Client: The target is a DUF3240 domain-containing protein from Sphingomonadales: MNRVVLRLSCAAGDADTIAEVLRDHLRAPVHLRREEVLGRDFDDAATGERVAGSLARAAIEVELADGQVASAVEAARTARRRLPFRWRTTAVLDGGRVE

The starting nanobody is: EVQLVESGGGLVQPGGSLRLSCAASGFTFEVYYMSWVRQAPGKGLEWIGRIKLSGRTKYNPSLKSLVTISRDNSKNTLYLQMNSLRAEDTATYYCARAVLYYDDSSGSIRAAIDYWGQGTTVTVSS

Computed backbone of the complex, before any changes:
Amino acid sequence: MNRVVLRLSCAAGDADTIAEVLRDHLRAPVHLRREEVLGRDFDDAATGERVAGSLARAAIEVELADGQVASAVEAARTARRRLPFRWRTTAVLDGGRVE
Amino acid sequence: EVQLVESGGGLVQPGGSLRLSCAASGFTFEVYYMSWVRQAPGKGLEWIGRIKLSGRTKYNPSLKSLVTISRDNSKNTLYLQMNSLRAEDTATYYCARAVLYYDDSSGSIRAAIDYWGQGTTVTVSS
């Protein structure tokens, strides 16, 4: 069973609900941090974001089994209200918890 | 097409027990919060409880001792177990799908119902 990290970049206003749904669905720790995303000509940017040239987003990360990715993304979709989110996975080669 | 179909209603004697089922189709059942709501004749809607994706539940405090909500994600089915039924539990019982939103006014995450079933009627009478 392969482990991956799912990374989501979503609207800051959707972050709490997406994180809660992922934590409940996967019963796993969810890491949340705020981001400023630099860019231009974003269809999903708010007016103030277009003027500033940056997007207020959140990065959400969770480790899961590769077979859970589709359902986790669908769970996140149910909690998205404001803007589209981007997601991708990266492989986990090794990991652990040290007491 | 999203469908929620309740079943298992009918006539039951006071003190009896009943299990209602809700068959879900047209969506990925396992990733949604689900709820039960009831409406007694001539009354408003009364929330019974909800169940999270993981199976964790929350109930209306006035009904907590009488009801148990469960789900079987492999069968796309939501259940409501009711015990010690009384005449006041006579109502139409609705299965409902819910999604989360952040409520700015309360500063907390809330759930909103976005689809309802047709309901199944339970009559508690001797």
């Amino acid at each position: 069973m392969n482990r991956v990290v799912l990374r989501l970049s979503c609207a800051a206003g959707d972050a709490d609900t997406i994180a809660e749904v992922l934590r409940d669905h996967l019963r796993a720790p969810v890491h949340l941090r705020r981001e400023e995303v630099l860019g231009r000509d974003f269809d999903d940017a708010a007016t103030g974001e277009r003027v500033a040239g940056s997007l207020a987003r959140a990065a959400i990360e969770v480790e899961l089994a590769d077979g859970q990715v589709a359902s986790a993304v669908e769970a996140a979709r149910t909690a998205r209200r404001r803007l589209p989110f981007r997601w991708r996975t990266t492989a986990v080669l090794d990991g652990g918890r040290v007491e | 097409e999203v469908q929620l179909v309740e079943s298992g209603g009918g006539l039951v004697q006071p003190g009896g027990s009943l299990r209602l089922s809700c068959a879900a189709s047209g969506f990925t059942f396992e990733v949604y919060y689900m709820s039960w709501v009831r409406q007694a004749p001539g009354k408003g809607l009364e929330w019974i409880g909800r169940i999270k994706l993981s199976g964790r539940t929350k109930y209306n405090p006035s009904l907590k001792s009488l009801v148990t909500i469960s789900r079987d994600n492999s069968k796309n089915t939501l259940y409501l177990q009711m015990n010690s039924l009384r005449a006041e539990d006579t109502a139409t019982y609705y299965c409902a799908r819910a999604v989360l939103y952040y409520d700015d006014s309360s500063g907390s995450i809330r759930a909103a119902i976005d689809y309802w079933g047709q309901g199944t009627t339970v009559t508690v009478s001797s």

How does it sit?

Consultant: It has no reliable predicted placement. All structures and binding changes here are computed, not measured. Numbering runs sequentially along each chain, and every step mutates the baseline, the best nanobody so far.

Client: The first step puts methionine in place of both Tyr32 in CDR1 and Leu53 in CDR2.

Consultant: Neither has assignable contacts yet. Predicted binding is about the same, so the baseline stays. The flexible methionines leave the placement unresolved.

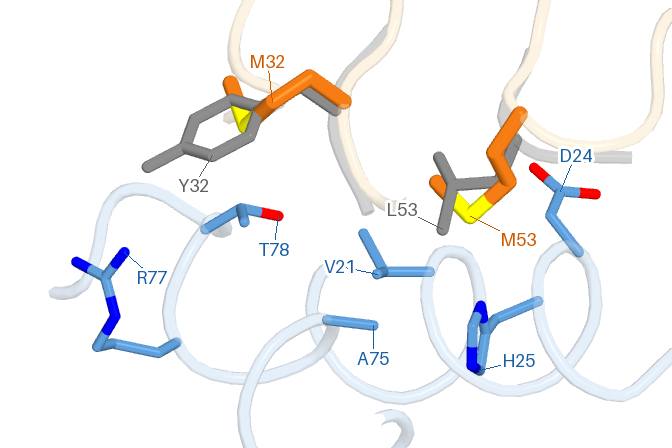
Methionines at binder positions 32 and 53 near target Asp24 and Thr78, with old side chains gray, new ones orange and target residues blue. In every panel, a dashed line is a polar contact in that particular model; the description keeps to bonds found in a majority of the models.

Client: What about glutamine in place of Val99 and arginine in place of Ile109, in CDR3?

Consultant: Predicted binding is weaker. Both mutations make hydrophobic positions polar, but without a dependable pose, contacts cannot explain the loss.

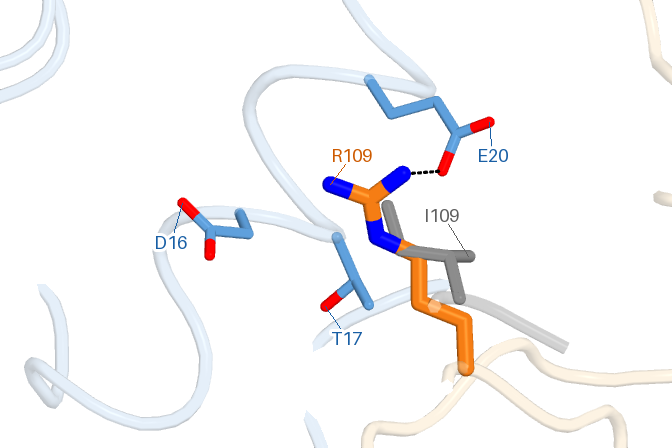
Arginine at binder position 109 near target Asp16, Thr17 and Glu20.

Client: And serine in place of Glu30 with alanine in place of Val31?

Consultant: Shortening these CDR1 side chains is predicted to destabilize the complex. The placement remains uncertain, as does the cause.

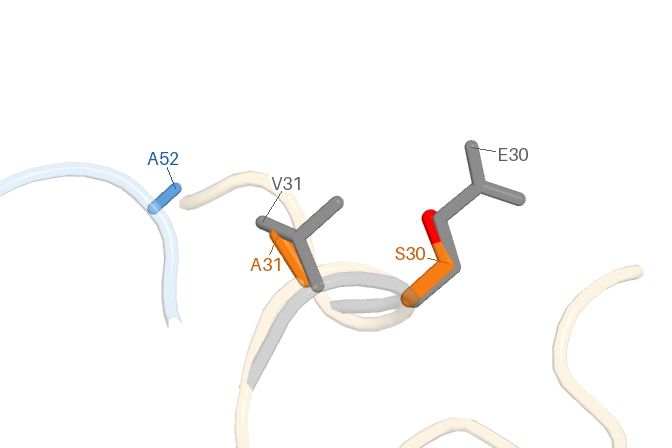
Binder Ser30 and Ala31 near target Ala52, with the old binder overlaid.

Client: Phenylalanine in place of Tyr102, and proline in place of Ser108?

Consultant: This removes two hydroxyls and restricts the CDR3 backbone. Predicted binding is weaker, with no trustworthy pose to say why. The starting design remains the baseline.

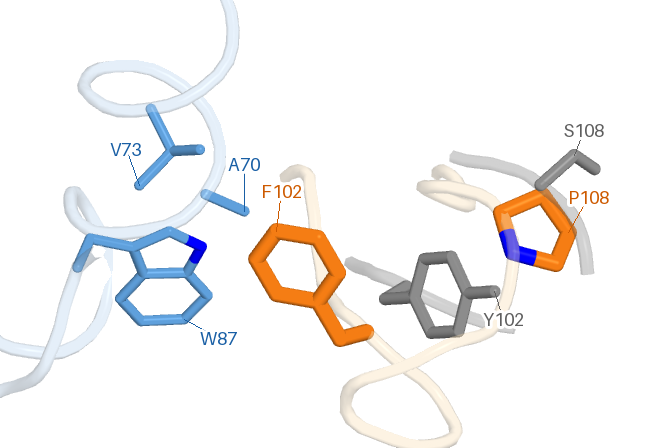
Binder Phe102 and Pro108 near target Val73 and Trp87, with the old binder overlaid.

Client: How about glutamate in place of Arg56 in CDR2, and arginine in place of Ser108 in CDR3?

Consultant: Predicted binding is stronger, and both mutations enter the baseline. The nanobody now has a defined pose, though neither new residue touches the target consistently. Removing a positive charge near the target's Arg27 may help, but neither mutation is tested alone.

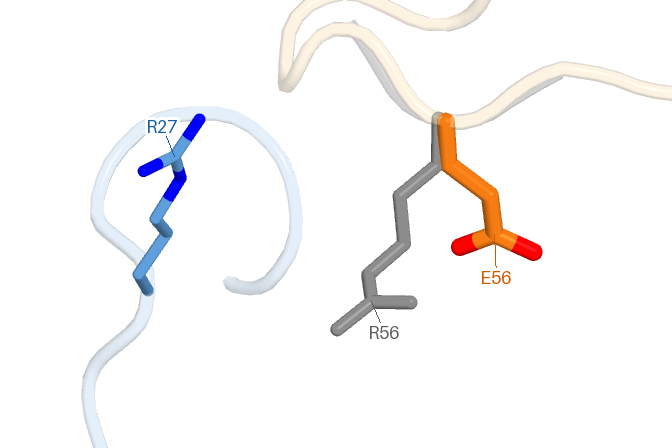
Glutamate at binder position 56 near target Arg27.

Client: Next is aspartate in place of both Leu100 and Tyr101.

Consultant: In CDR3, Leu100 rests against the target's Val21 and shares a backbone-to-backbone hydrogen bond with its Arg80, which Tyr101 also lies against. Predicted binding is far weaker, and the pose becomes uncertain. Short, charged side chains probably cannot replace that packing, even beside an arginine.

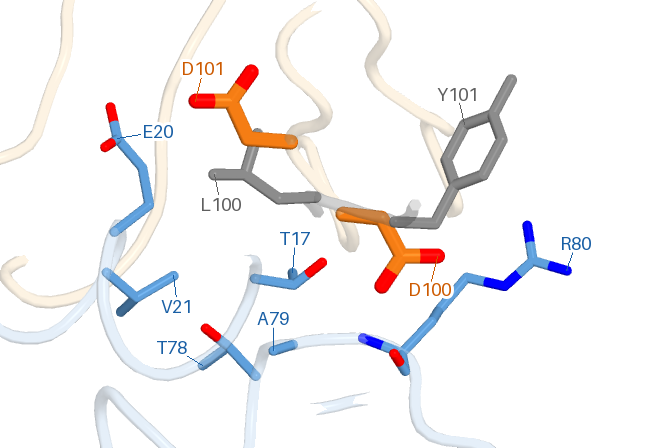
Binder Asp100 and Asp101 near target Val21 and Arg80, overlaid on the earlier pose.

Client: Lysine in place of Thr28, with tryptophan in place of Tyr101?

Consultant: Thr28 in CDR1 meets the target's Glu74, and Tyr101 its Arg80. The pair is predicted to destabilize the complex greatly, leaving no clear placement. The larger ring may fit poorly, and any attraction between lysine and Glu74 is apparently insufficient.

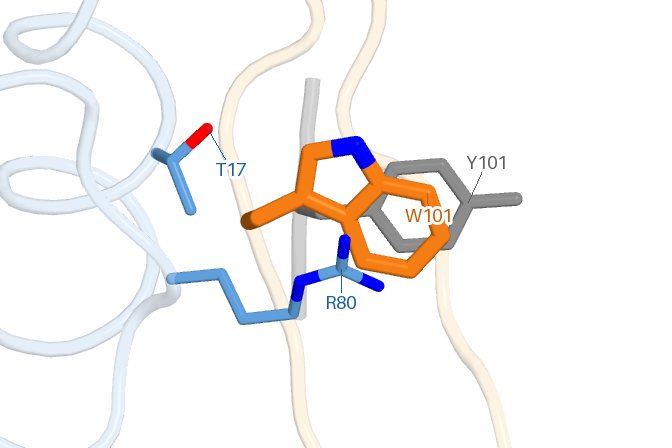
Tryptophan at binder position 101 near target Thr17 and Arg80, overlaid on the earlier pose.

Client: What of aspartate in place of Ala98 and glutamate in place of Ala112?

Consultant: Within CDR3, Ala98 has no consistent partner, while Ala112 grazes the target's Arg80. This step is predicted to stabilize the complex, and both mutations carry forward. Glu112 forms a salt bridge with Arg80, whereas Asp98 makes no lasting contact. Glutamate's reach and charge are the likelier explanation, though a contribution from Asp98 is possible.

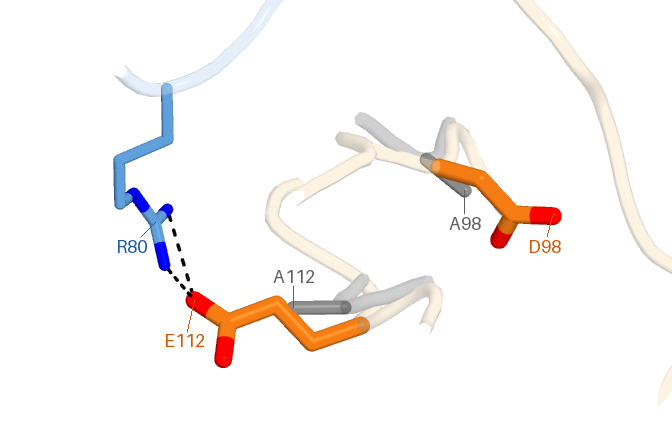
Binder Asp98 and Glu112 with target Arg80.

Client: Then lysine in place of Val99 and arginine in place of Tyr102?

Consultant: Val99 sits against the target's Arg80, and Tyr102 has a backbone hydrogen bond with its Thr17. Predicted binding is weaker, so the baseline holds. Arg102 gains a salt bridge with target Asp16, and Leu100 a backbone hydrogen bond with target Arg81, but Lys99 only brushes target Thr78 and Arg81. The target's Asp24 also loses its hydrogen bond with binder Tyr33 and lies close to the like-charged binder Glu56. These costs seem to outweigh the new bonds.

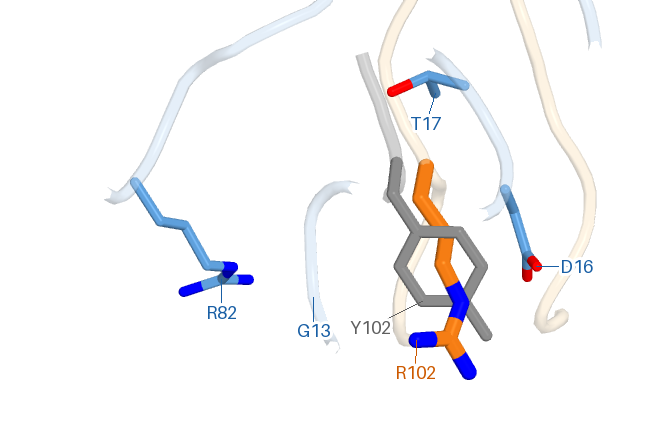
Arginine at binder position 102 near target Asp16 and Thr17.

Client: Glycine in place of Lys52, and serine in place of Ala111?

Consultant: Lys52 in CDR2 leans on the target's Asp24; Ala111 in CDR3 has no regular target contact. Predicted binding is much weaker. No reliable pose remains, and this step alone cannot show which mutation is responsible.

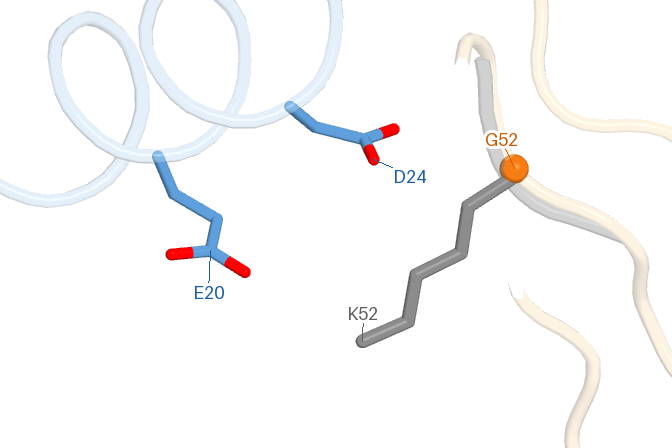
Glycine at binder position 52 near target Glu20 and Asp24, overlaid on the earlier pose.

Client: What happens with phenylalanine in place of Ser54 and isoleucine in place of Val99?

Consultant: Ser54 in CDR2 nestles against the target's Asp24 and Arg27, with backbone hydrogen bonds to both and another hydrogen bond to Asp24. Val99 contacts target Arg80. The prediction is a greatly destabilized complex with no settled placement. Phenylalanine lacks serine's hydroxyl and probably crowds this polar spot, although isoleucine's extra bulk may also matter.

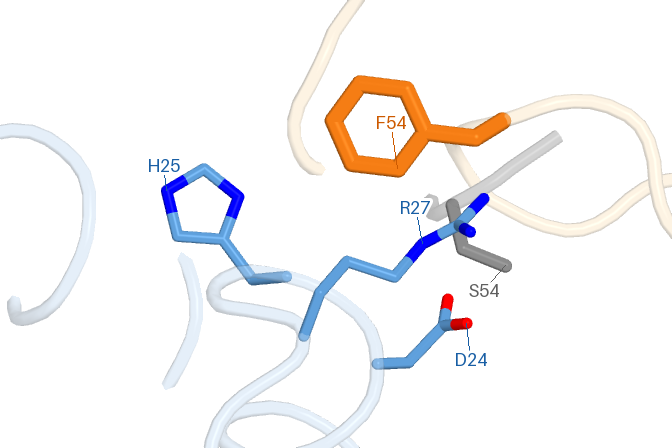
Phenylalanine at binder position 54 near target Asp24, His25 and Arg27.

Client: Glutamate in place of Tyr32, together with tryptophan in place of Tyr101?

Consultant: Tyr32 hydrogen-bonds to the target's Arg77 and covers its Thr78, while Tyr101 meets its Arg80. Predicted binding is far weaker, and the pose is unresolved. Glutamate gives up aromatic packing, but tryptophan at 101 is also suspect, having now appeared in two large losses.

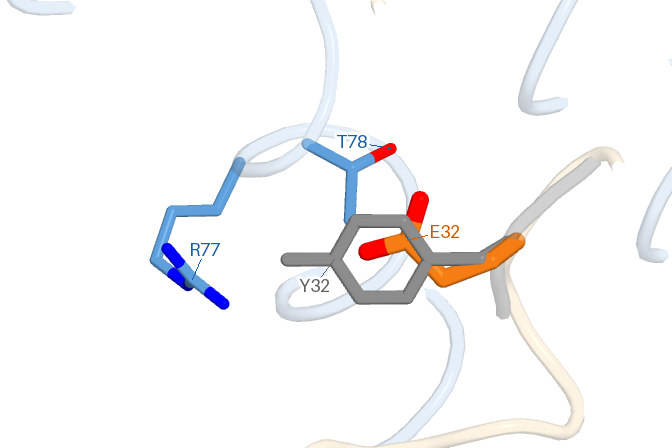
Glutamate at binder position 32 near target Arg77 and Thr78, overlaid on the earlier pose.

Client: And asparagine in place of Leu53, with alanine in place of Val99?

Consultant: Leu53 fits against the target's Asp24 and His25, with a backbone hydrogen bond to Asp24; Val99 lies against its Arg80. These mutations are predicted to destabilize the complex severely. New contacts cannot be assigned, but both remove hydrophobic surface, plausibly loosening two loops at once.

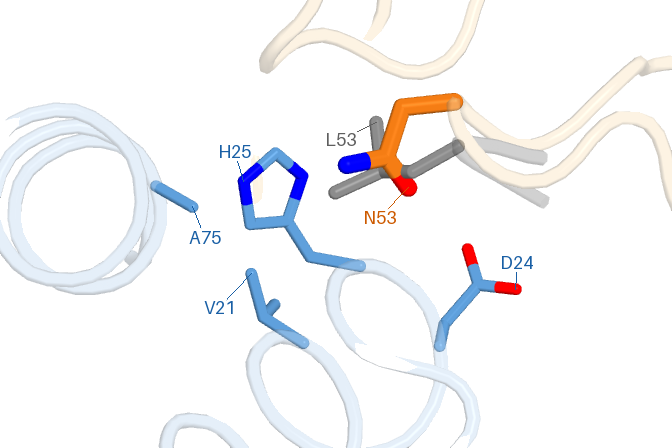
Asparagine at binder position 53 near target Asp24 and His25, overlaid on the earlier pose.

Client: Suppose asparagine in place of Leu53 comes with tyrosine in place of Val31?

Consultant: Val31 touches the target's helical Glu74 and Ala75, and Leu53 its Asp24 and His25. Again predicted binding is far weaker, without a clear pose. The recurring asparagine suggests that leucine matters, though tyrosine could also be too large against the helix.

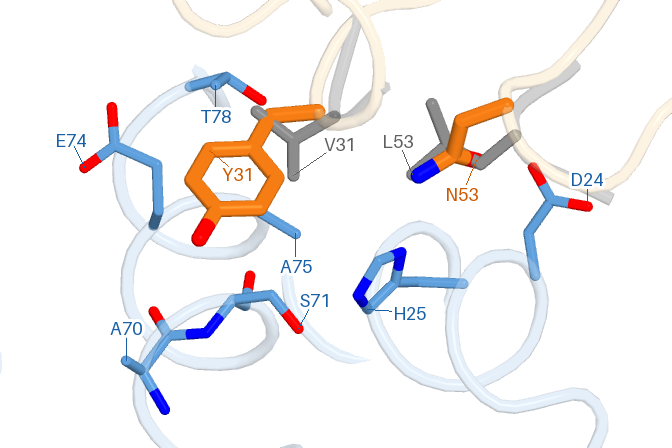
Binder Tyr31 and Asn53 near target His25, Glu74 and Ala75, overlaid on the earlier pose.

Client: Leucine in place of Tyr33, and asparagine in place of Leu100?

Consultant: Tyr33 in CDR1 both presses against and hydrogen-bonds to the target's Asp24; Leu100 contacts its Val21 and the Arg80 backbone. Much weaker binding is predicted, and the placement becomes doubtful. Either mutation could be costly: leucine cannot supply tyrosine's hydrogen bond, and asparagine is a poor partner for a nonpolar valine.

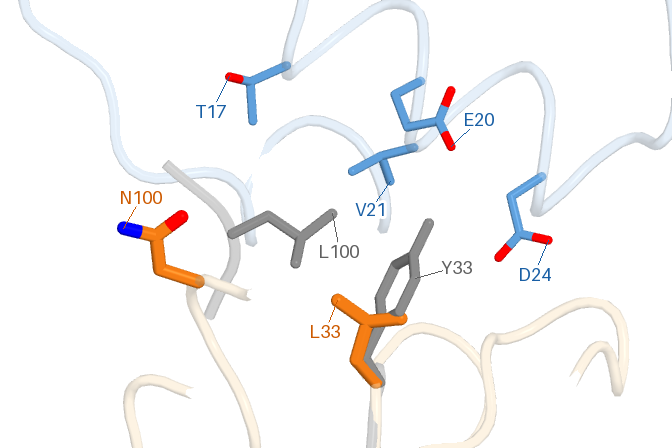
Binder Leu33 and Asn100 near target Val21 and Asp24, overlaid on the earlier pose.

Client: How do tryptophan in place of Tyr32 and glutamate in place of Leu53 fare?

Consultant: Tyr32 engages the target's Arg77 and Thr78, and Leu53 its Asp24 and His25. The step is predicted to destabilize the complex sharply, with no dependable pose. Glutamate might be repelled by Asp24, and tryptophan may not fit where tyrosine does.

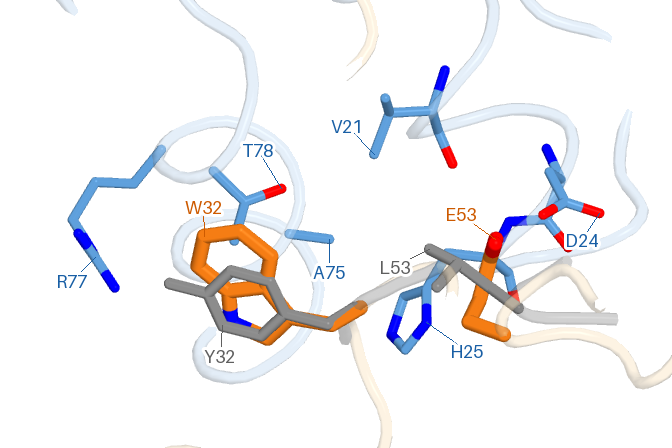
Binder Trp32 and Glu53 near target Asp24, Arg77 and Thr78, overlaid on the earlier pose.

Client: Lysine in place of Thr28, this time with glutamine in place of Leu100?

Consultant: In this baseline Thr28 only skims the target's Glu74, while Leu100 meets its Val21 and Arg80. Predicted binding is far weaker, and the pose is unclear. Every polar replacement for Leu100 accompanies a large loss, suggesting a need for hydrophobic contact, although each has a companion mutation.

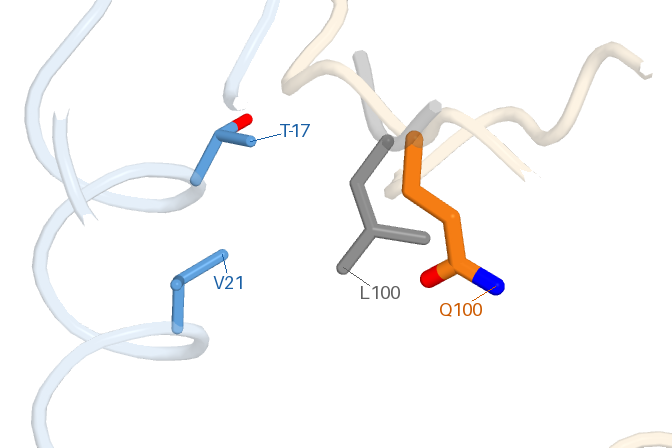
Glutamine at binder position 100 near target Thr17 and Val21, overlaid on the earlier pose.

Client: What about glycine in place of Lys52, with serine in place of Gly107?

Consultant: Lys52 rests on the target's Asp24, and Gly107 in CDR3 has no persistent partner. Predicted binding is far stronger, making this the baseline. Gly52 hardly reaches Asp24 and Ser107 makes no consistent contact, but binder Val31 gains packing against target Thr78, and binder Tyr102 against target Asp16. Perhaps the loops settle differently. Since Gly52 also appears in the large loss with Ser111, the difference lies in which position receives the serine.

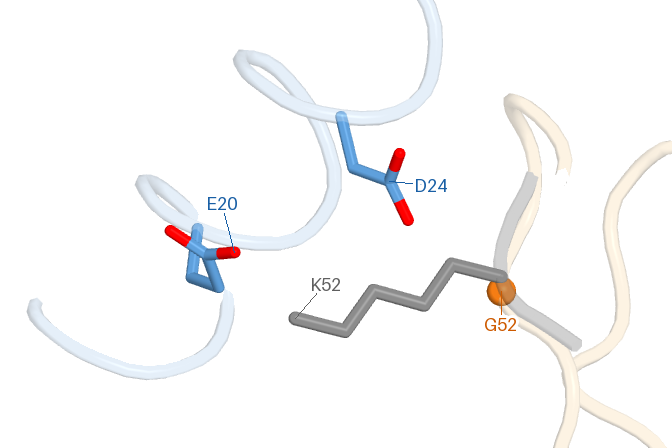
Glycine at binder position 52 near target Glu20 and Asp24.

Client: Which design is best overall?

Consultant: It is this one: EVQLVESGGGLVQPGGSLRLSCAASGFTFEVYYMSWVRQAPGKGLEWIGRIGLSGETKYNPSLKSLVTISRDNSKNTLYLQMNSLRAEDTATYYCARDVLYYDDSSSRIRAEIDYWGQGTTVTVSS

It carries Gly52, Glu56, Asp98, Ser107, Arg108 and Glu112. Predicted binding is far stronger than at the start, with moderate confidence in the modelled interface.

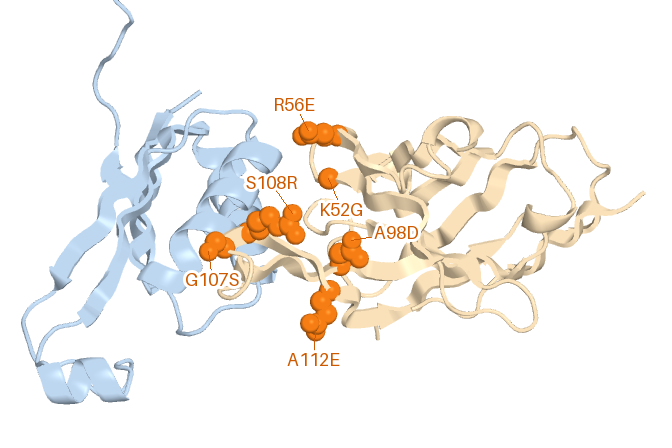
The final complex, with the target pale blue, the binder pale orange and mutated side chains as orange spheres.

Client: What does this target want from a binder?

Consultant: The predictions favor surrounding the target's Arg80 with a compact hydrophobic Val99, an aromatic Tyr101 and an acidic Glu112, while a nonpolar Leu100 pairs with it backbone to backbone. Binder Asp104 adds a salt bridge to target Arg82. Binder Tyr102 and Ile109 supply aromatic and aliphatic packing along the target helix bearing Asp16, Thr17 and Glu20.

Around the target's Asp24, His25 and Arg27, they favor hydrogen bonds from Tyr33 and a small Ser54, with a hydrophobic Leu53. Binder Val31 and Tyr32 cover the target helix at Glu74, Ala75 and Thr78.

They disfavor polar replacements at binder positions 53 and 100, extra bulk at 31, 54 and 101, and new charges that sacrifice existing packing. Because the mutations come in pairs, these individual preferences remain inferences. The predicted gains come from keeping the central contacts while changing the residues around them.